Client: The target is a phage head-tail connector protein from Bacillaceae.

Target sequence: MALVEDVATIGQIDKLKYAEYLSVMVPLLLEFAEDKCNNKFDGVDENGNLEPPTGVKVFIAESIKHNLSAQGITSRSMGSVSYSYDTDLPEKIVKHLKPYKKLRW

Starting nanobody: EVQLQASGGGLVQAGGSLRLSCAASRSVSRFSMTGWYRQAPGKQRELVASIYKNGITDYPDSVKGRFAISRDNAENTVYLQMNSLKPEDTAVYYCNTLDRGYGVFWGQGTQVTVSS

Co-folded model of the target and the binder:
């Protein structure tokens, strides 16, 4: 999964330990970023894989790291955990989206 | 609030094909992503196919070129076409949906068994 692997690499996130969490949270945070920016990140790489801008991938990676710390998620607790992206994010993370924001009409 | 029903599993010989179906109680065009996952005994559940709201699909290297996810918005159903099946594809297959407003929903699994 190209986008998930890119995000895991950028955030230095253990992709084996958090494989399912990443598979859920990366798409949710991508849509969050699109909504926050009033923008679409539907660009693709040469293989047709979803390739959002690097700053958006950094936002997703930092948001996942923040959420993992805040929720205390471990591999043993993953079987019964509800996934959520409604955590308020610190400005230092949200600022990565600033270059991609478009005006609303 | 989203109900998902996965079906289409069964026993197949190596090299064979199966098509799994995931019928949803809500429009599949609204989900941020719909995914197919599989879990073999004693292993983590792993994503094997995804389709995003915009129609872009993605696959891990282990199944790329053999599996294809598709979506039928009129039937509210997502499909997984599995070709060139191998014994290591034996697992319970689950579908899920990701909805920004309603969270993550999982279907019940369907067993796929690939004999050598």
């Amino acid at each position: 999964m190209a986008l998930v692997e890119d995000v895991a690499t950028i955030g230095q996130i253990d992709k084996l330990k958090y494989a399912e969490y990443l598979s859920v949270m990366v798409p949710l945070l991508l849509e969050f970023a699109e909504d926050k920016c009033n923008n679409k990140f539907d660009g693709v790489d040469e293989n047709g894989n979803l390739e959002p801008p690097t700053g958006v991938k950094v936002f997703i990676a930092e948001s996942i790291k923040h959420n993992l710390s805040a929720q205390g998620i471990t591999s043993r607790s993953m079987g019964s955990v509800s996934y959520s992206y409604d955590t308020d994010l610190p400005e230092k993370i949200v600022k990565h989206l600033k270059p991609y924001k478009k005006l609303r009409w | 609030e989203v109900q998902l029903q996965a079906s289409g599993g069964g026993l197949v010989q190596a090299g064979g094909s199966l098509r799994l179906s995931c019928a949803a109680s809500r429009s599949v065009s609204r989900f941020s992503m719909t995914g197919w996952y599989r879990q073999a005994p004693g292993k983590q559940r792993e994503l094997v196919a995804s389709i995003y709201k915009n129609g872009i699909t993605d696959y891990p290297d282990s199944v790329k070129g053999r599996f294809a996810i598709s979506r039928d918005n009129a039937e509210n159903t997502v499909y997984l076409q599995m070709n060139s099946l191998k014994p290591e594809d034996t697992a319970v297959y689950y579908c899920n949906t990701l909805d920004r407003g309603y969270g993550v929903f999982w279907g019940q699994g369907t067993q796929v068994t690939v004999s050598s």

Consultant: Every structure and ranking here comes from prediction, and none reflects a measured affinity.

Client: Numbering sequentially along each chain, how does the nanobody fare with Asp58Tyr and Val104Trp?

Consultant: It ranks far lower than the start, which remains the incumbent. Asp58 in CDR2 ordinarily touches the target's Met1 and hydrogen-bonds to its Ala2 backbone, while Val104 in CDR3 rests against its Val24 and Tyr83. The candidate has no reliable placement. Either large ring might crowd the interface.

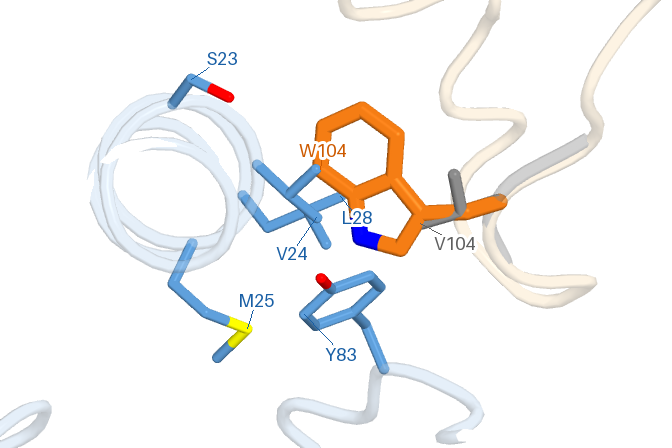
Val104Trp overlaid on the earlier pose near Val24 and Tyr83, with the old side chain gray, the new one orange and target residues blue. Each close-up shows one of several predicted models, with close polar atoms joined by dashes; the description keeps to bonds found in a majority of the models.

Client: What about Lys53Tyr in CDR2?

Consultant: That ranks lower. Lysine's salt bridge to the target's Glu31 gives way to a tyrosine hydrogen bond with Glu34. The binder's Asp58 and Arg100 also lose hydrogen bonds, so the cost may extend beyond the missing charge.

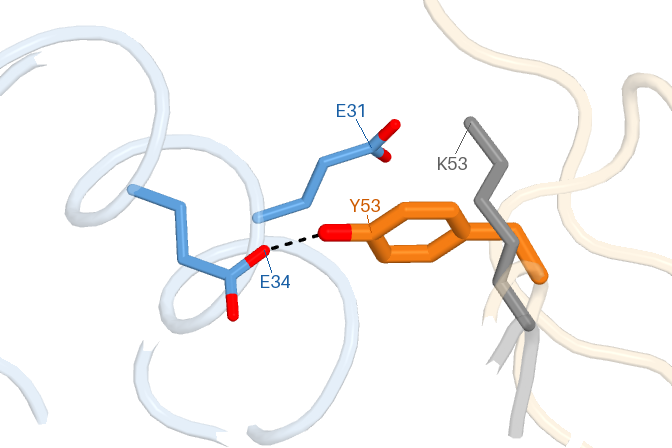
Lys53Tyr beside the target's Glu31 and Glu34.

Client: And Ile56Val, also in CDR2?

Consultant: The ranking is about level, so the incumbent stays. Isoleucine touches the target's Val44 and Leu50, while the shorter valine keeps only Leu50. The Val44 contact seems dispensable.

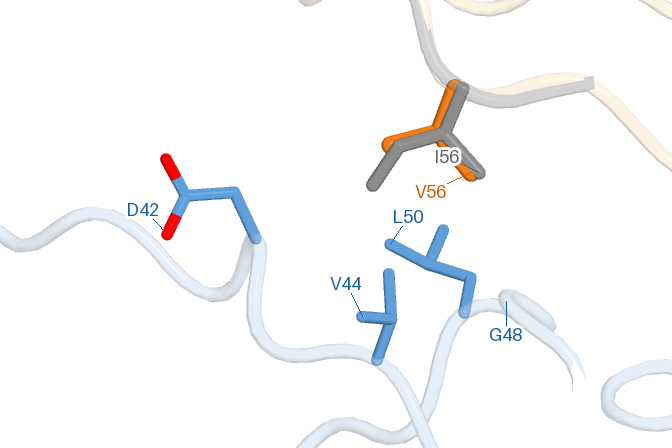
Ile56Val with the target's Val44 and Leu50.

Client: What happens with Met33Trp and Ile56Gln together?

Consultant: The pair ranks far lower. Met33 in CDR1 lies against the target's Pro27, and Ile56 against its Val44 and Leu50, but no dependable complex emerges for their replacements. Tryptophan may be too bulky, or glutamine too polar for its greasy neighbors.

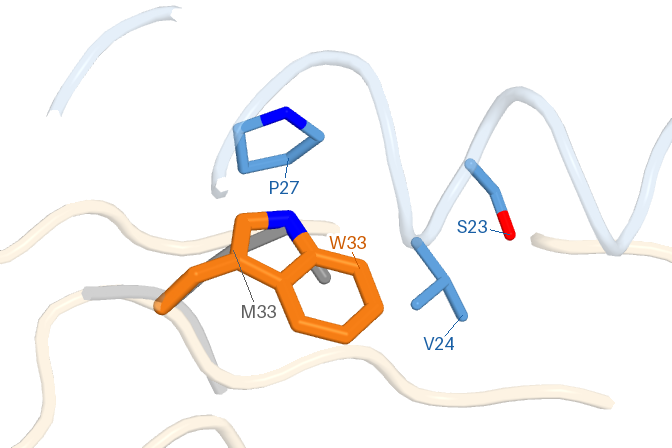
Met33Trp superimposed on the earlier pose, near the target's Ser23, Val24 and Pro27.

Client: How does Ile56Phe do?

Consultant: It ranks higher and becomes the incumbent. Phenylalanine gives up the target's Val44 but keeps Leu50, a loop residue that a broad hydrophobic ring may cover well. The binder's Met33, Tyr52 and Lys53 gain packing against the target's helical Val24, Leu30 and Glu31, respectively, while some framework contacts fade. That suggests the whole nanobody settles a little differently.

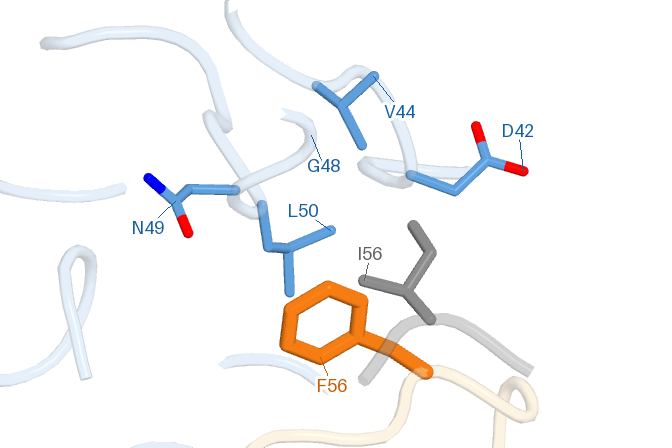
Ile56Phe alongside the target's Val44, Asn49 and Leu50.

Client: What does Leu98Ile do in CDR3?

Consultant: This candidate ranks lower. In the incumbent, leucine meets the target's Val24, Leu28 and Tyr83. Isoleucine keeps the first two and loses Tyr83. Since the side chains are equally large and both hydrophobic, shape presumably matters here.

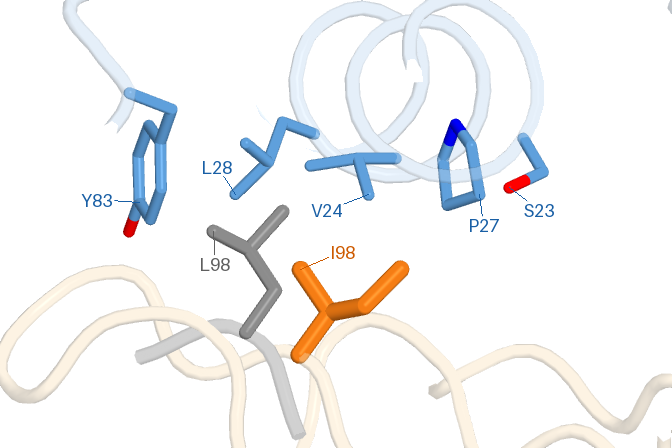
Leu98Ile among the target's Val24, Leu28 and Tyr83.

Client: And Leu98Val?

Consultant: Valine ranks higher and is carried forward. It also keeps the target's Val24 and Leu28 and loses Tyr83, and with either change the binder's Arg100 gains packing on Glu31. The contacts therefore don't explain why valine and isoleucine diverge. Perhaps the smaller side chain fits more comfortably against the helix.

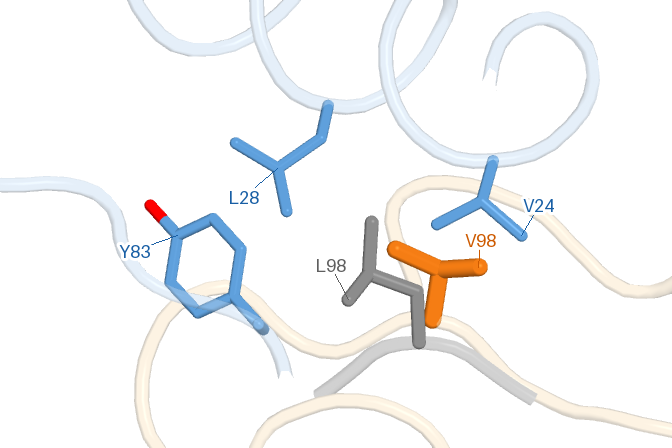
Leu98Val facing the target's Val24, Leu28 and Tyr83.

Client: Suppose Lys53Tyr now comes with Tyr102Lys.

Consultant: Together they rank higher, and both join the incumbent. In place of lysine's salt bridge to Glu31, Tyr53 lies along the target's Leu30, Glu31 and Glu34, hydrogen-bonding to the Glu31 backbone and to Glu34. Position 102 in CDR3 has no lasting target contact with either side chain.

Tyrosine's ring and hydroxyl plausibly suit this partly greasy, partly acidic surface. Yet Lys53Tyr alone ranks lower in the starting design, so the gain could depend on Phe56, Val98 or Lys102, and neither change can take sole credit.

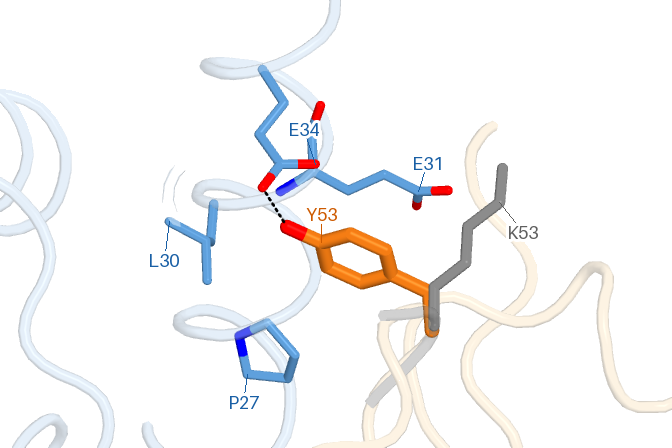
Lys53Tyr against the target's Pro27, Leu30, Glu31 and Glu34.

Client: How about Tyr53Arg with Phe56Ile?

Consultant: That combination ranks far lower. Arginine forms a salt bridge with the target's Glu31 but gives up tyrosine's packing and hydrogen bonds. Isoleucine keeps the target's Leu50 and trades Asn49 for Asp42 and Val44. Losing both rings may weaken the fit of CDR2.

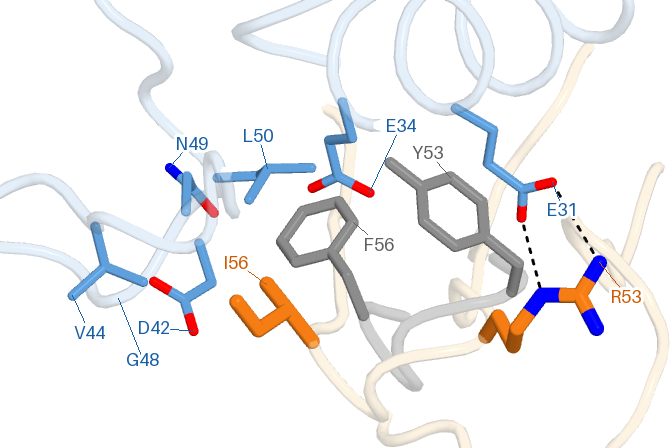
Tyr53Arg and Phe56Ile with the target's Glu31, Glu34, Asp42, Val44 and Leu50.

Client: And Tyr53Arg by itself?

Consultant: It ranks lower, though less severely, which suggests Phe56Ile adds to the pair's loss. Arginine now makes salt bridges with the target's Glu31, Glu34 and Asp35, but lacks tyrosine's contact with Leu30 and its backbone hydrogen bond. In this setting, matching charges apparently cannot replace the ring's fit.

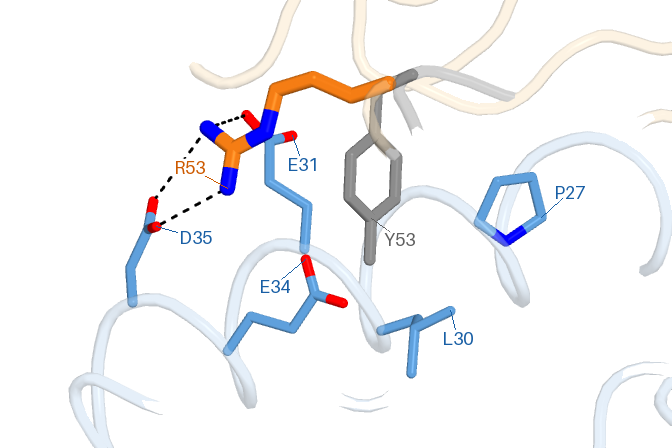
Tyr53Arg near the target's Glu31, Glu34 and Asp35.

Client: Where do Ser32Gln and Asp58Asn leave the design?

Consultant: It ranks far lower, and its docking becomes uncertain. Ser32 in CDR1 normally touches the target's Leu28 and hydrogen-bonds to Glu31, while Asp58 touches its Met1. Glutamine may be too long for serine's space, or the charge at 58 may matter.

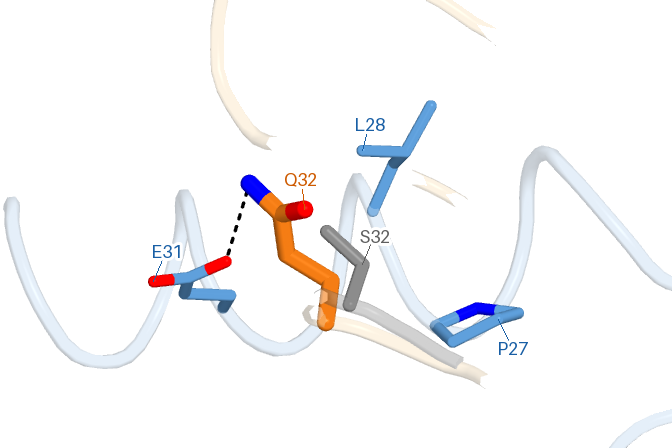
Ser32Gln beside the target's Pro27, Leu28 and Glu31.

Client: What comes of Tyr53Asp with Phe56Leu?

Consultant: They rank far lower, with no trustworthy pose to inspect. Aspartate would put a negative charge where tyrosine meets the target's Glu31 and Glu34, inviting repulsion. Leucine also removes the ring beside its Asn49 and Leu50, so the causes cannot be separated.

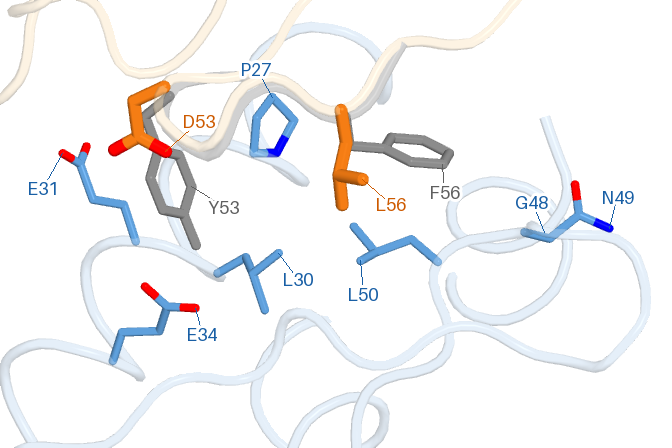
Tyr53Asp and Phe56Leu laid onto the earlier pose, near the target's Glu31, Glu34, Asn49 and Leu50.

Client: And Tyr53Val with Arg100Glu?

Consultant: This candidate ranks far lower and finds no convincing placement. In the incumbent, Arg100 in CDR3 lies against the target's Leu28, Glu31 and Tyr85, with a salt bridge to Asp35 and a hydrogen bond to Tyr85. Reversing its charge probably repels that acidic patch, although valine also forfeits Tyr53's hydrogen bonds.

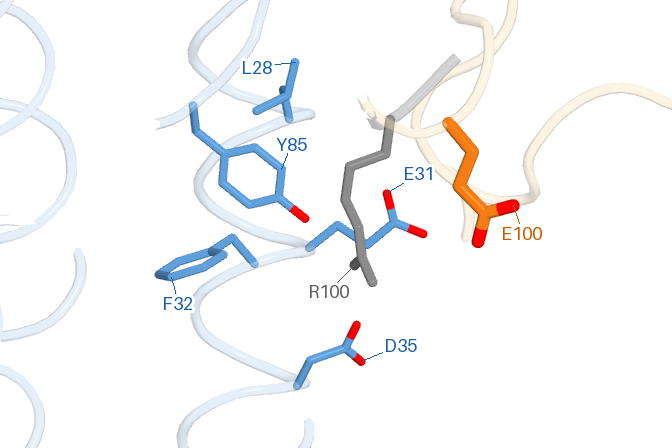
Arg100Glu placed on the earlier pose, by the target's Leu28, Glu31, Asp35 and Tyr85.

Client: What about Arg30Asp in CDR1?

Consultant: It ranks about the same and is not adopted. Neither side chain has a persistent target contact, which probably explains why this charge reversal matters so little.

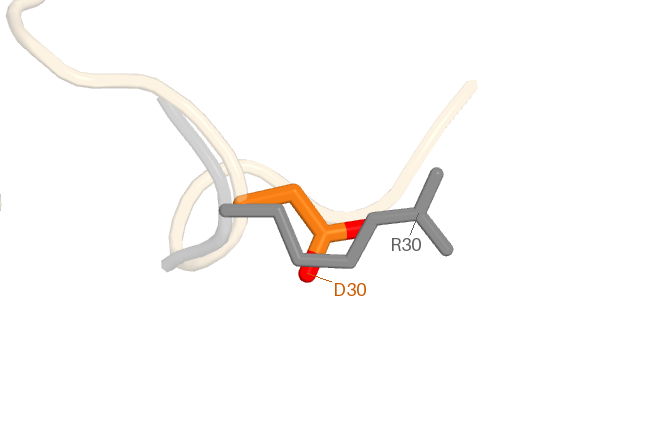
Arg30Asp, with no target residue close enough to draw.

Client: How does Phe56Ser compare?

Consultant: Serine ranks far lower. It still touches the target's Leu50 but loses Asn49, and the binder's Tyr53 loses its hold on Leu30 and Glu34. New hydrogen bonds from the binder's Asn54 and Lys64 don't compensate. A hydrophobic side chain at 56 may help seat the rest of CDR2.

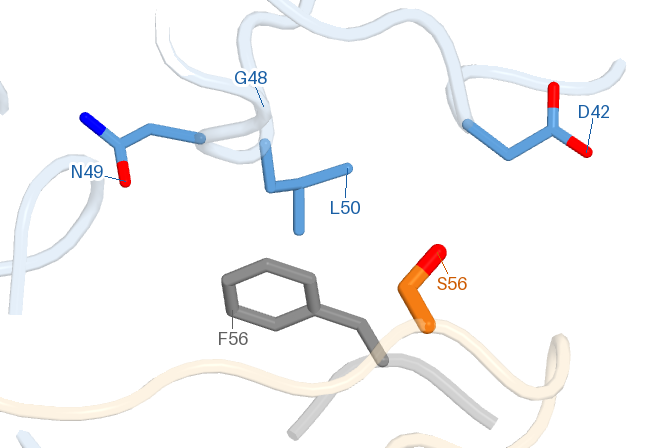
Phe56Ser beside the target's Asn49 and Leu50.

Client: What happens with Asn54Leu and Gly103Phe?

Consultant: The result ranks far lower, and the complex cannot be modelled with confidence. Asn54 in CDR2 only grazes the target's Leu30, Asp42 and Leu50, and Gly103 in CDR3 only brushes its Tyr83. Asparagine and glycine both accommodate tight turns, so either replacement could distort its loop.

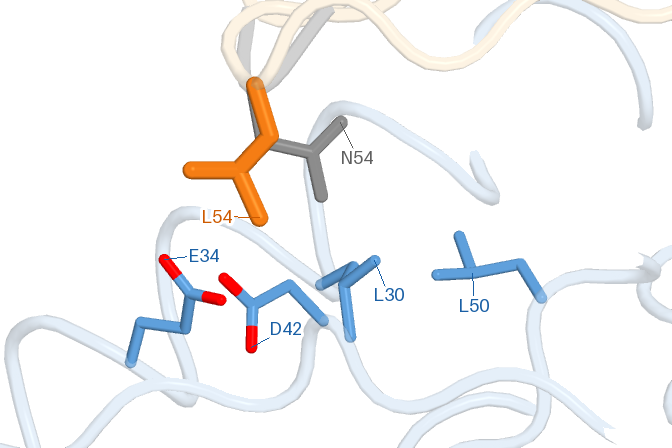
Asn54Leu overlaid on the earlier pose, amid the target's Leu30, Glu34, Asp42 and Leu50.

Client: And Val98Leu, which restores the starting residue?

Consultant: Leucine ranks far lower. It keeps the target's Leu28 but loses Val24, while the binder's Tyr53 loses packing on Leu30 and Arg100 on Glu31. The longer side chain may nudge both loops out of place, which agrees with the earlier preference for valine.

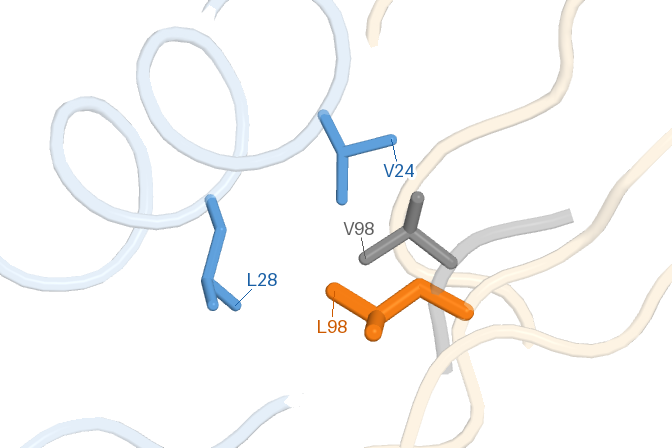
Val98Leu next to the target's Val24 and Leu28.

Client: What about Tyr52Leu with Val98Ile?

Consultant: These rank far lower. At 52 in CDR2, leucine keeps the target's Pro27 but loses tyrosine's contact with Leu50. Isoleucine retains valine's contacts with the target's Val24 and Leu28, and the binder's Tyr53 loses Leu30. Isoleucine already trails valine as a single change, so the lost ring may be only part of the cause.

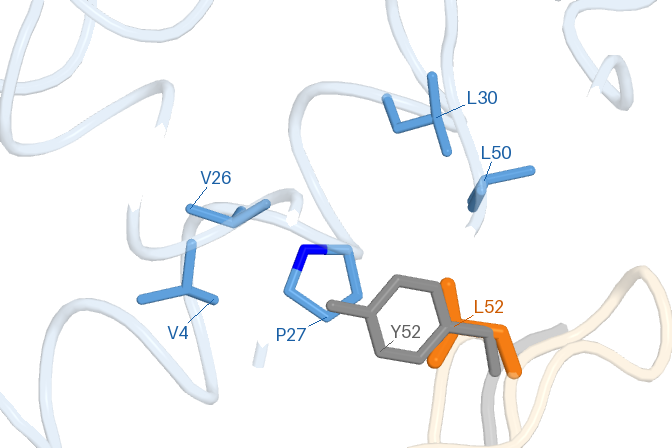
Tyr52Leu near the target's Pro27, Leu30 and Leu50.

Client: Which design comes out best overall?

Consultant: The incumbent carrying Lys53Tyr, Ile56Phe, Leu98Val and Tyr102Lys. It ranks far higher than the start, and its interface is confidently predicted.

Final sequence: EVQLQASGGGLVQAGGSLRLSCAASRSVSRFSMTGWYRQAPGKQRELVASIYYNGFTDYPDSVKGRFAISRDNAENTVYLQMNSLKPEDTAVYYCNTVDRGKGVFWGQGTQVTVSS

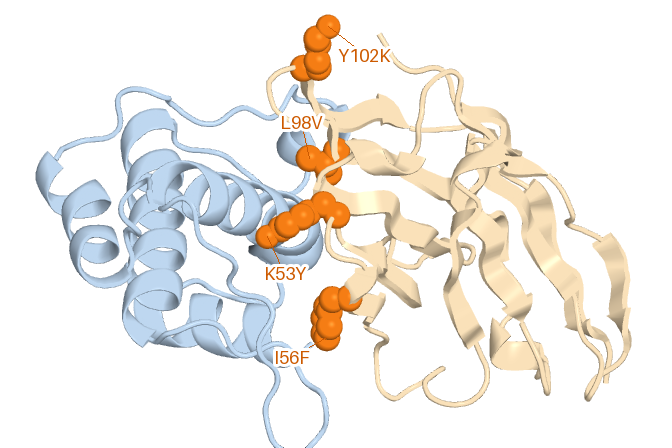
The whole final complex, with the target pale blue, the binder pale orange and side chains that differ from the start as orange spheres.

Client: So what does this target want from a binder?

Consultant: The predictions favor close packing along the target's helical surface from Glu20 to Asp35 and against the loop holding Leu50. The clearest preferences are phenylalanine at binder position 56, beside Leu50, and a small hydrophobic valine at 98, against Val24 and Leu28. With those and Lys102 present, tyrosine at 53 is favored over arginine for the target's Leu30, Glu31 and Glu34.

The best model also keeps Ser32 bonded to the target's Glu31, Met33 and Tyr52 on its Pro27, Arg100 paired with its Asp35, and Val104 against its Val24 and Tyr83. In the framework, Tyr37 bonds to the target's Ser23, and Arg45 and Trp106 meet its Glu20. None of these is changed in isolation, so their individual importance is less certain.

The predictions disfavor serine at 56 and leucine or isoleucine at 98. On the weaker evidence of paired changes, they also argue against acidic side chains at 53 or 100, which face the target's own acids, and against extra bulk at 32, 33, 58, 103 or 104.